The target is a winged helix-turn-helix transcriptional regulator from an Elusimicrobiota bacterium.

Target sequence: METVVTEKEFAVISELANNHLLNQRSIAEKLGISLGLTNLILKRLAKMGYIKVKQVNRRNIRYLLTPKGFSEKAKKSYNYTIRTVNALSLISNKIRNLILEKYKTGVKSFFIIGDNELADLSEIAFKKLAVGDIKYCRKEKNVQPVDENALLLYTIKNRVDKNSVNLISYLAEQGLDEYTEKH

Starting minibinder sequence: QSKIIRKIRDRIMEEFREFLSEMRKYIEAMKEEDEDDDDSDDDDDGGDLSPEFVIELAAFYFKQLELVNRLL

In silico complex, binder last:
């Protein structure tokens, strides 16, 4: 019967995977926990089969992830990636829906303003659209006067502009909590 | 091209490299073990490292790369 690994226990597993020469003090310092708690966690992980404790010499102990430890870390990594992809897909889909709404009103040219992750997601949304007469361009900051039909999509703080939408505000209005919930 | 996709792929590949490195350390440590510890411990021994286990874990990392393609 498999026992649930606590968040602190998983943090120890993760630190051991990153550095094979860690000692109890280093782990305790990195995780912000006491040396005593660190020792208890390491003993529990060893008893459960997540790590092996190897005496290298009289003063040096080496902690080694086991196959069970590798499996736990891989499972957590996989679940993190699933949650990340799902959240990013949701944001990109909301941006795509905005683009389509504006396209239906006659907008065919778009400027993505900013150079950040939200700008990347916006470009992904445009690339997934199968509409051949939509054009977009990325700009890192303030845009010169644009075509009368172009729409500015801000991924950064902006001043009030005509023919613009701030994507941060838009996503907040669309229920930002949706991509951070487990359901 | 997309920075966010590259960042995610790079993290997955770095984690896969870490997995291979930790496996190598485990294999080397098991070779160094002689038959000193031979019985009667209730502790979980952490499982076997078989070719099938390695293939299955590697698949988890490559499945993550496929998941990232959903963003494209």
């Amino acid at each position: 019967m498999e026992t649930v690994v606590t968040e602190k226990e998983f943090a120890v597993i993760s630190e051991l995977a990153n550095n094979h020469l860690l000692n109890q003090r280093s782990i305790a310092e990195k995780l912000g926990i006491s040396l005593g708690l660190t020792n208890l966690i390491l003993k529990r992980l060893a008893k459960m089969g997540y790590i092996k404790v190897k005496q290298v010499n009289r003063r040096n102990i080496r902690y080694l992830l086991t196959p069970k430890g590798f499996s736990e870390k891989a499972k957590k990594s996989y679940n993190y990636t699933i949650r990340t992809v799902n959240a990013l897909s949701l944001i990109s889909n909301k941006i795509r829906n905005l683009i389509l709404e504006k396209y239906k009103t006659g907008v065919k040219s778009f400027f993505i303003i900013g150079d950040n992750e939200l700008a990347d997601l916006s470009e992904i949304a445009f690339k997934k659209l199968a509409v051949g007469d939509i054009k977009y361009c990325r700009k890192e900051k303030n845009v010169q006067p644009v075509d009368e039909n172009a729409l500015l999509l801000y991924t950064i703080k902006n001043r009030v502009d005509k023919n613009s939408v701030n994507l941060i505000s838009y996503l907040a209005e669309q229920g930002l909590d949706e991509y951070t919930e487990k359901h | 091209q997309s920075k966010i996709i590259r960042k995610i792929r790079d993290r997955i590949m770095e984690e896969f490299r870490e997995f291979l490195s930790e496996m190598r350390k485990y294999i080397e440590a098991m070779k160094e073990e002689d038959e000193d510890d031979d019985d009667s411990d209730d502790d979980d021994d952490g499982g076997d490292l078989s070719p099938e286990f390695v293939i299955e874990l590697a698949a988890f990392y490559f499945k993550q790369l496929e998941l990232v393609n959903r963003l494209l």

All structures here are predictions, and every binding outcome is inferred from them rather than measured.

What do I8V and K25H, both in the binder's first helix, do to the starting design? The modelled interaction gets weaker, so the starting design remains the parent, the best design so far. In it, Ile8 grazes target Thr84 and Leu88, and Lys25 rests against target His20. The variant cannot be placed reliably, leaving the cause open.

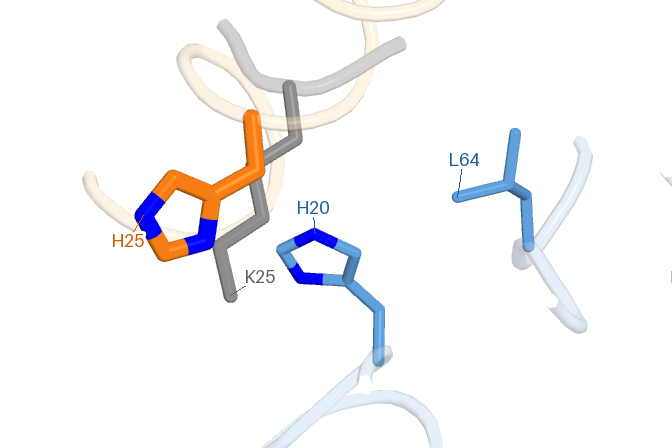
K25H is shown near target His20 and Leu64, with the old side chain gray, the new one orange and target residues blue. In every panel, a dashed line is a polar contact in that particular model; the discussion ignores those that don't recur across predictions.

How does the binder fare with K3R, F19L and Y26Q along its first helix? The predicted interaction strengthens, and this becomes the parent. Arg3 keeps lysine's salt bridge to target Asp115 and adds one to Asp120, despite the target's positive Arg138 nearby. Its broad charged group may suit these paired acids. Leu19 meets target Phe70 and Lys73, whereas Phe19 had no stable partner.

Binder Gln26 gives up tyrosine's contacts with target Thr66 and Pro67, keeps Leu64 and Phe70, and adds His20 and a hydrogen bond to the Leu65 backbone. Any of the three mutations could contribute.

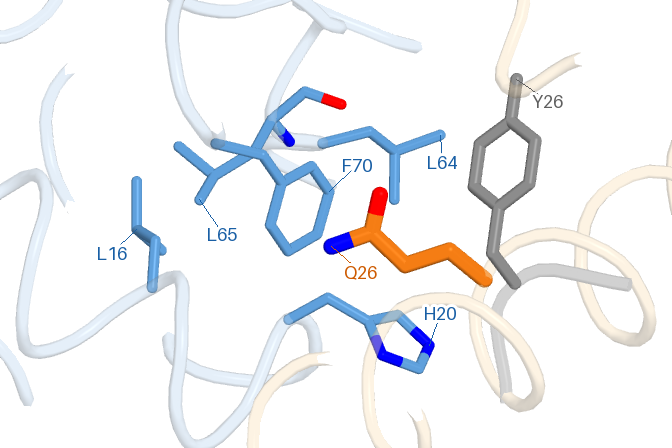
Y26Q is shown among target Leu16, His20, Leu64, Leu65 and Phe70, with the old binder overlaid on the new pose.

What follows from I4E and E22F in the first helix, with D45E in the connecting loop? The modelled interaction is far weaker, with no dependable pose. The parent's Ile4 lies against target Leu88, Leu121, Glu117 and Asp120, greasy and acidic company that probably disfavors glutamate. Phenylalanine cannot reproduce Glu22's side-chain hydrogen bonding to target His20. D45E at least retains the charge that paired with target Lys52.

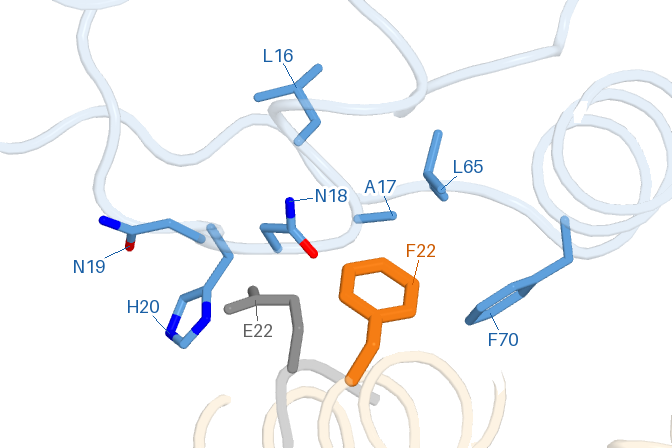
E22F is shown beside target Ala17, Asn19, His20 and Phe70.

And if the first helix takes I8D and D34V? Predicted binding weakens sharply, and the binder's placement is uncertain. Valine cannot make Asp34's salt bridge to target Lys54. Aspartate also puts a charge where Ile8 brushed target Leu88, so either change could be costly.

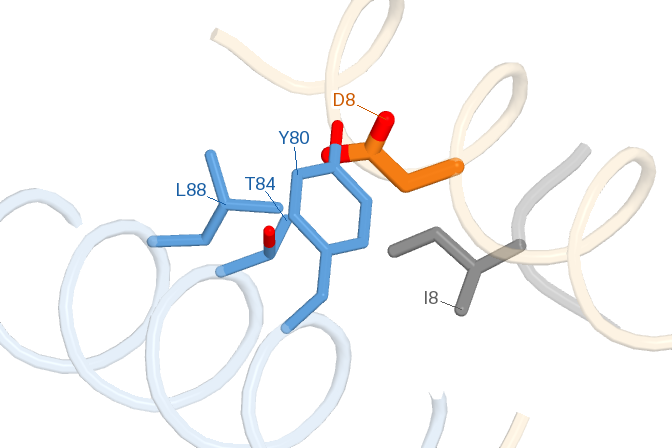
I8D is shown near target Tyr80, Thr84 and Leu88, with the variant overlaid on the parent's pose.

What comes of Q64H in the second helix and L72V at the binder's end? The modelled interaction weakens. His64 trades glutamine's hydrogen bond to target Thr81 for one to the Tyr78 backbone. The shorter Val72 loses leucine's contacts with target Val85, Leu88 and Ser89 and only skims Lys128. Histidine's rigid ring or the reduced packing might be responsible.

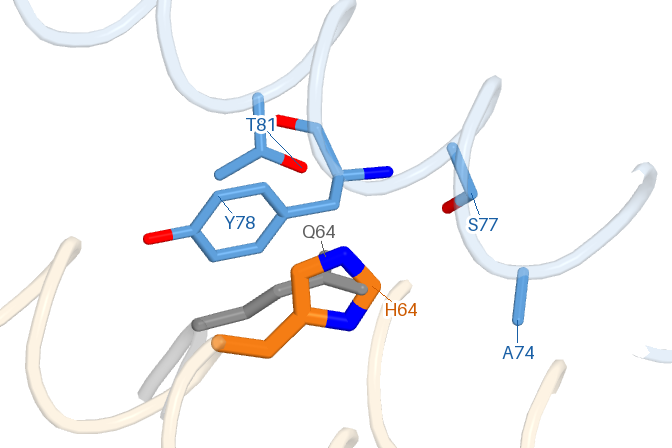
Q64H is shown with target Ala74, Ser77, Tyr78 and Thr81.

How about R3F in the first helix, with F53M and L57M in the second? This trial gives a much weaker predicted interaction. Uncharged Phe3 forfeits the salt bridges to target Asp115 and Asp120, and Met53 keeps target Pro67 but loses Phe70. Met57 settles against target Phe70 and Ser71, apparently without making up the difference.

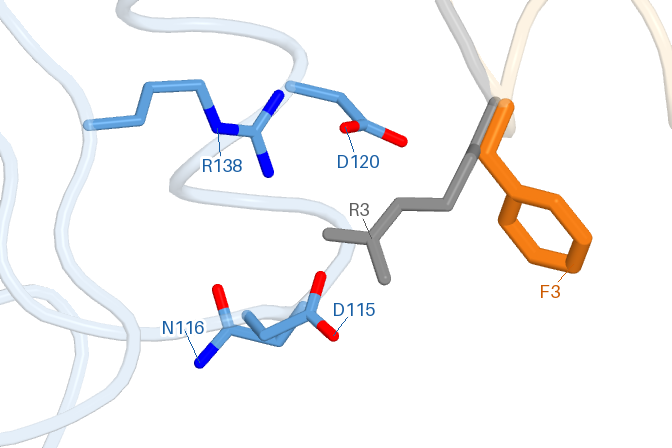
R3F is shown near target Asp115, Asn116, Asp120 and Arg138.

What happens with S2N, just before the first helix, and M30Q, late within it? The modelled interaction gets stronger, and both pass into the parent. Ser2 only grazed target Ile124, while Asn2 sits against Asp120. Gln30 leaves methionine's partner, target Leu64, and lightly touches Lys52. Elsewhere, binder Lys7 gains a salt bridge to target Glu117, so a better fit along this acidic patch may explain the gain.

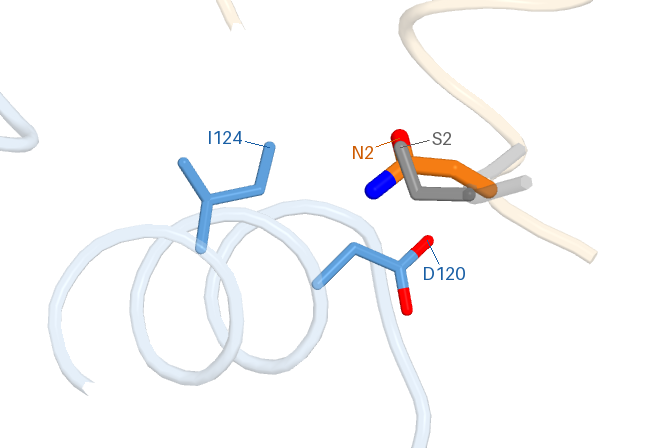
S2N is shown with target Asp120 and Ile124.

Where do L19Y and L57S, one in each helix, lead? They lead to far weaker predicted binding and no trustworthy pose. In the parent, Leu19 contacts target Phe70 and Lys73, and Leu57 contacts target Phe70 and Ala74. Tyrosine may be too bulky for the first site, and serine too small and polar for the second.

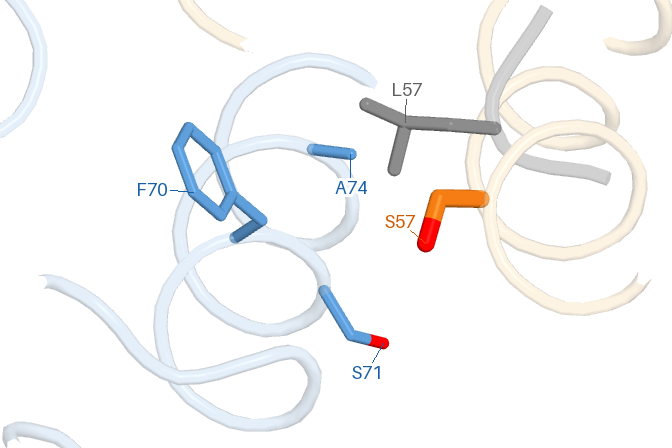
L57S is shown beside target Phe70, Ser71 and Ala74.

What is the effect of R11A and E22N in the first helix, plus terminal L72N? The modelled interaction is about unchanged, and the parent stays. Ala11 loses only a faint touch on target Tyr80, and position 72 skims target Lys128 either way. Asn22 gives up target His20 and Phe70 but hydrogen bonds to the Ala17 backbone and meets Asn18, perhaps an even exchange.

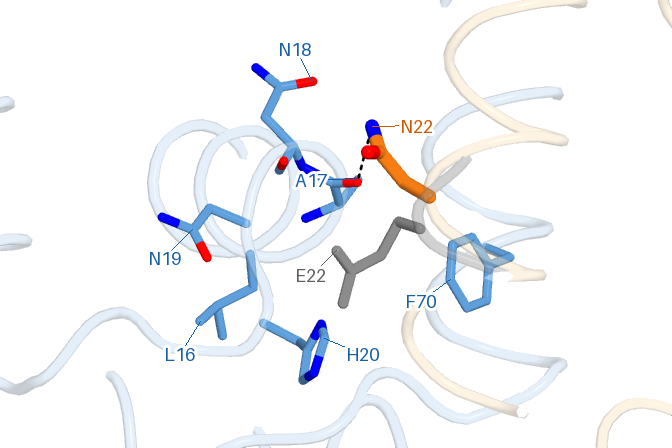
E22N is shown among target Ala17, Asn18, His20 and Phe70.

What if the first helix carries Q26I and the second R70Q? Predicted strength holds roughly level, so neither is kept. Ile26 stays on target Phe70 while swapping Leu64 for His20. Binder position 70 hydrogen bonds to target Lys128 through its own backbone, which glutamine supplies just as arginine does.

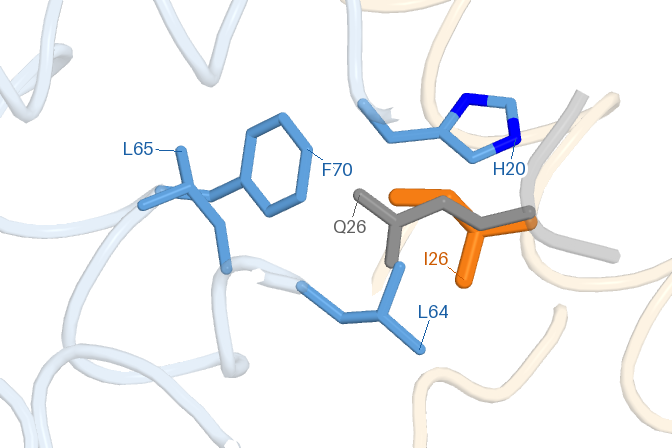
Q26I is shown with target His20, Leu64, Leu65 and Phe70.

How do R11G in the first helix, D48K in the loop and F53V in the second helix play out? The modelled interaction becomes much weaker. Reversing Asp48's charge removes its salt bridge to target Lys52, and the small Val53 reaches target Pro67 but no longer Phe70. Gly11 sacrifices little contact, though glycine may loosen the helix.

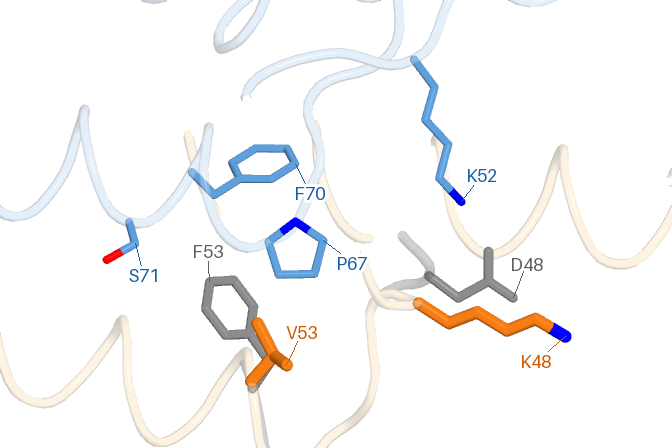
F53V and D48K are shown near target Lys52, Pro67, Phe70 and Ser71.

What about E33I, late in the first helix, with L49K in the loop? Computed binding weakens greatly. Ile33 touches target Val56 in place of glutamate's salt bridge to Lys54. Leu49 covered target Pro67 and Phe70, but Lys49 finds no lasting partner, plausibly because that nonpolar surface offers a charge nothing.

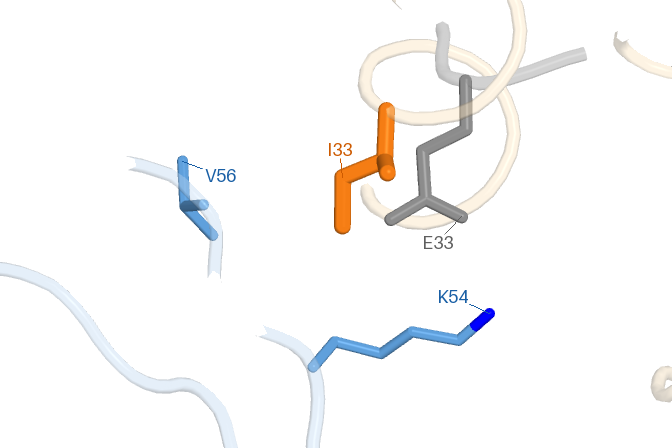
E33I is shown near target Lys54 and Val56, with the old binder overlaid on the new pose.

What do R11F and F53Y, one per helix, bring? The result is a far weaker modelled interaction with no reliable placement. The parent's Arg11 hardly reaches target Tyr80, whereas Phe53 lies on target Pro67 and Phe70. An added hydroxyl may fit poorly there, but this trial cannot separate the two mutations.

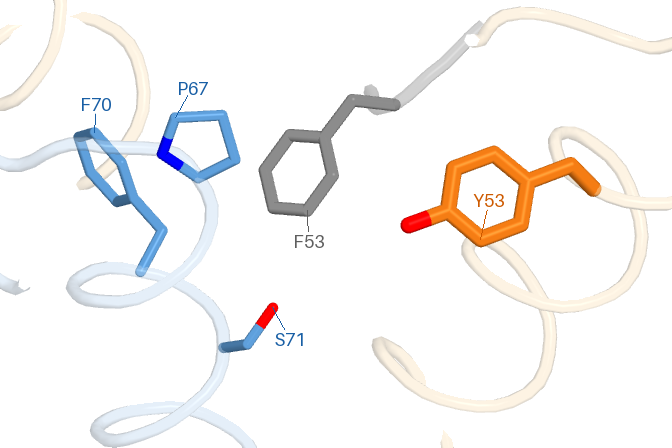
F53Y is shown near target Pro67, Phe70 and Ser71, with the variant overlaid on the parent's pose.

How does the parent respond to A29L in the first helix and R70H in the second? Its predicted interaction stays much the same, and neither is adopted. Binder position 29 has no consistent contact before or after, and His70 preserves the backbone hydrogen bond to target Lys128.

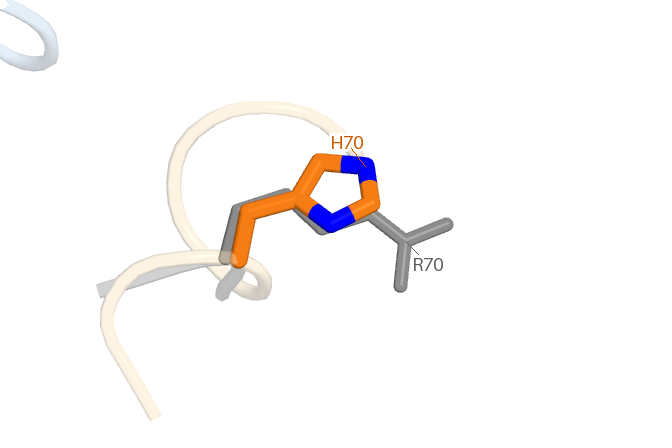
R70H is shown with no target residue close enough to draw.

What results from Q26N in the first helix, with F53Y and V68L in the second? Modelled binding is much weaker. Asn26 keeps target Phe70 and exchanges Leu64 packing for a hydrogen bond to the Leu65 backbone. Position 68 remains marginal, near target Val85. Tyr53 hydrogen bonds to the backbone of target Pro67 but leaves Phe70. Every replacement of Phe53 has accompanied a large loss, which suggests that it matters, although it never changes alone.

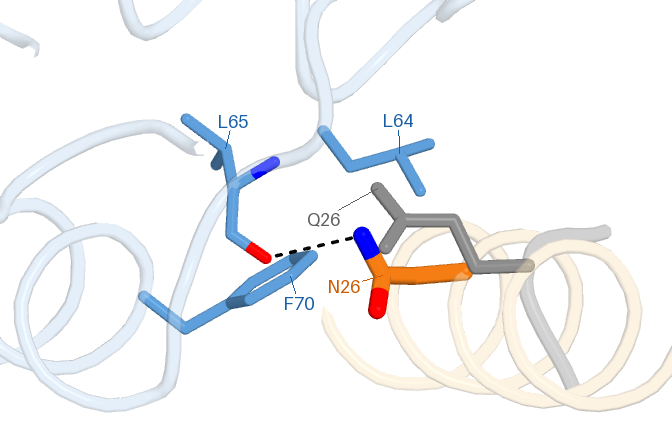
Q26N is shown beside target Leu64, Leu65 and Phe70.

And K25M and K63H in the helices, with L49N in the loop between them? The predicted interaction weakens steeply. Met25 still brushes target His20, and His63 still rests on target Tyr78. Polar Asn49, however, loses target Pro67 and Phe70, as Lys49 did, making the missing leucine the likeliest cause.

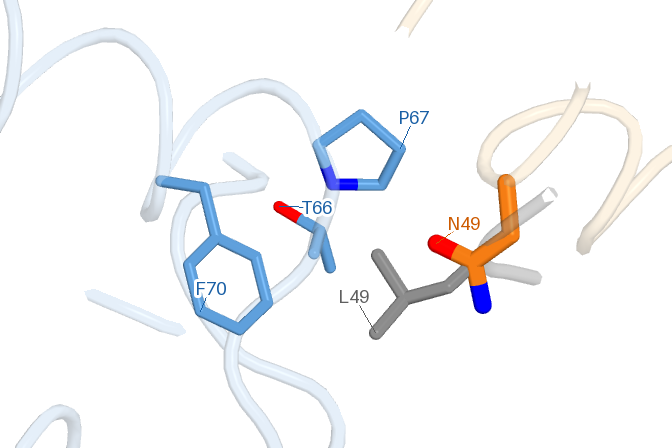
L49N is shown near target Thr66, Pro67 and Phe70.

What do Q64M and R70S do in the second helix? The modelled interaction grows stronger, and both are kept. Met64 lies against target Ser77 and Tyr78 without glutamine's hydrogen bonds to Ser77 and Thr81, so those bonds appear dispensable. A flexible nonpolar chain may suit this spot better than glutamine or histidine. Ser70 retains the backbone bond to target Lys128, and binder Leu67 loses target Tyr78 while gaining Val85. The contacts alone do not clearly explain the improvement.

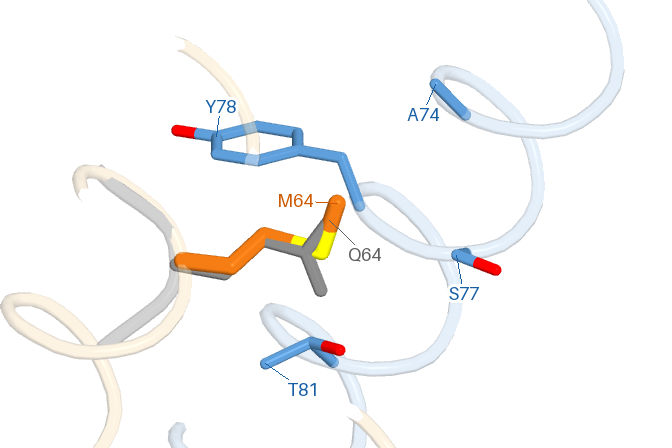
Q64M is shown with target Ala74, Ser77, Tyr78 and Thr81.

This design is the best overall, with a predicted interaction far stronger than the start's and a confidently modelled interface. It carries S2N, K3R, F19L, Y26Q, M30Q, Q64M and R70S.

Final sequence: QNRIIRKIRDRIMEEFRELLSEMRKQIEAQKEEDEDDDDSDDDDDGGDLSPEFVIELAAFYFKMLELVNSLL

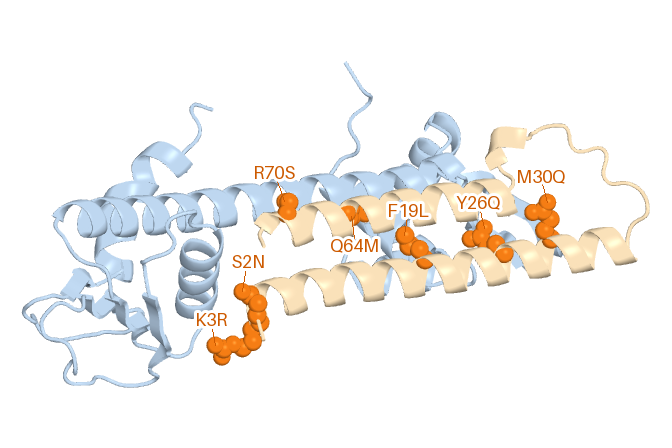
The final complex is shown with the target pale blue, the binder pale orange and side chains that differ from the start as orange spheres.

For this target, the predictions favor nonpolar cover around its Pro67 and Phe70, supplied by binder Leu19, Met23, Leu49 and Phe53. More packing comes from binder Phe60 and Met64 at target Tyr78, and from binder Ile4, Leu67 and Leu71 around target Val85 and Leu88. They also favor matched charges: binder Arg3 and Lys7 facing target Asp115, Asp120 and Glu117, and binder Glu33 and Asp48 facing target Lys54 and Lys52. Binder position 22 seems to want a hydrogen-bonding side chain, while 26 accepts glutamine or isoleucine and 70 tolerates several residues.

Because the mutations come in groups, single-position lessons remain inferences. With that caution, the predictions favor avoiding polar replacements at binder positions 49 and 57, acids at 4 and 8, aromatic rings at 3, 19 and 22, and the loss of Phe53 or of the acids that face the target's lysines.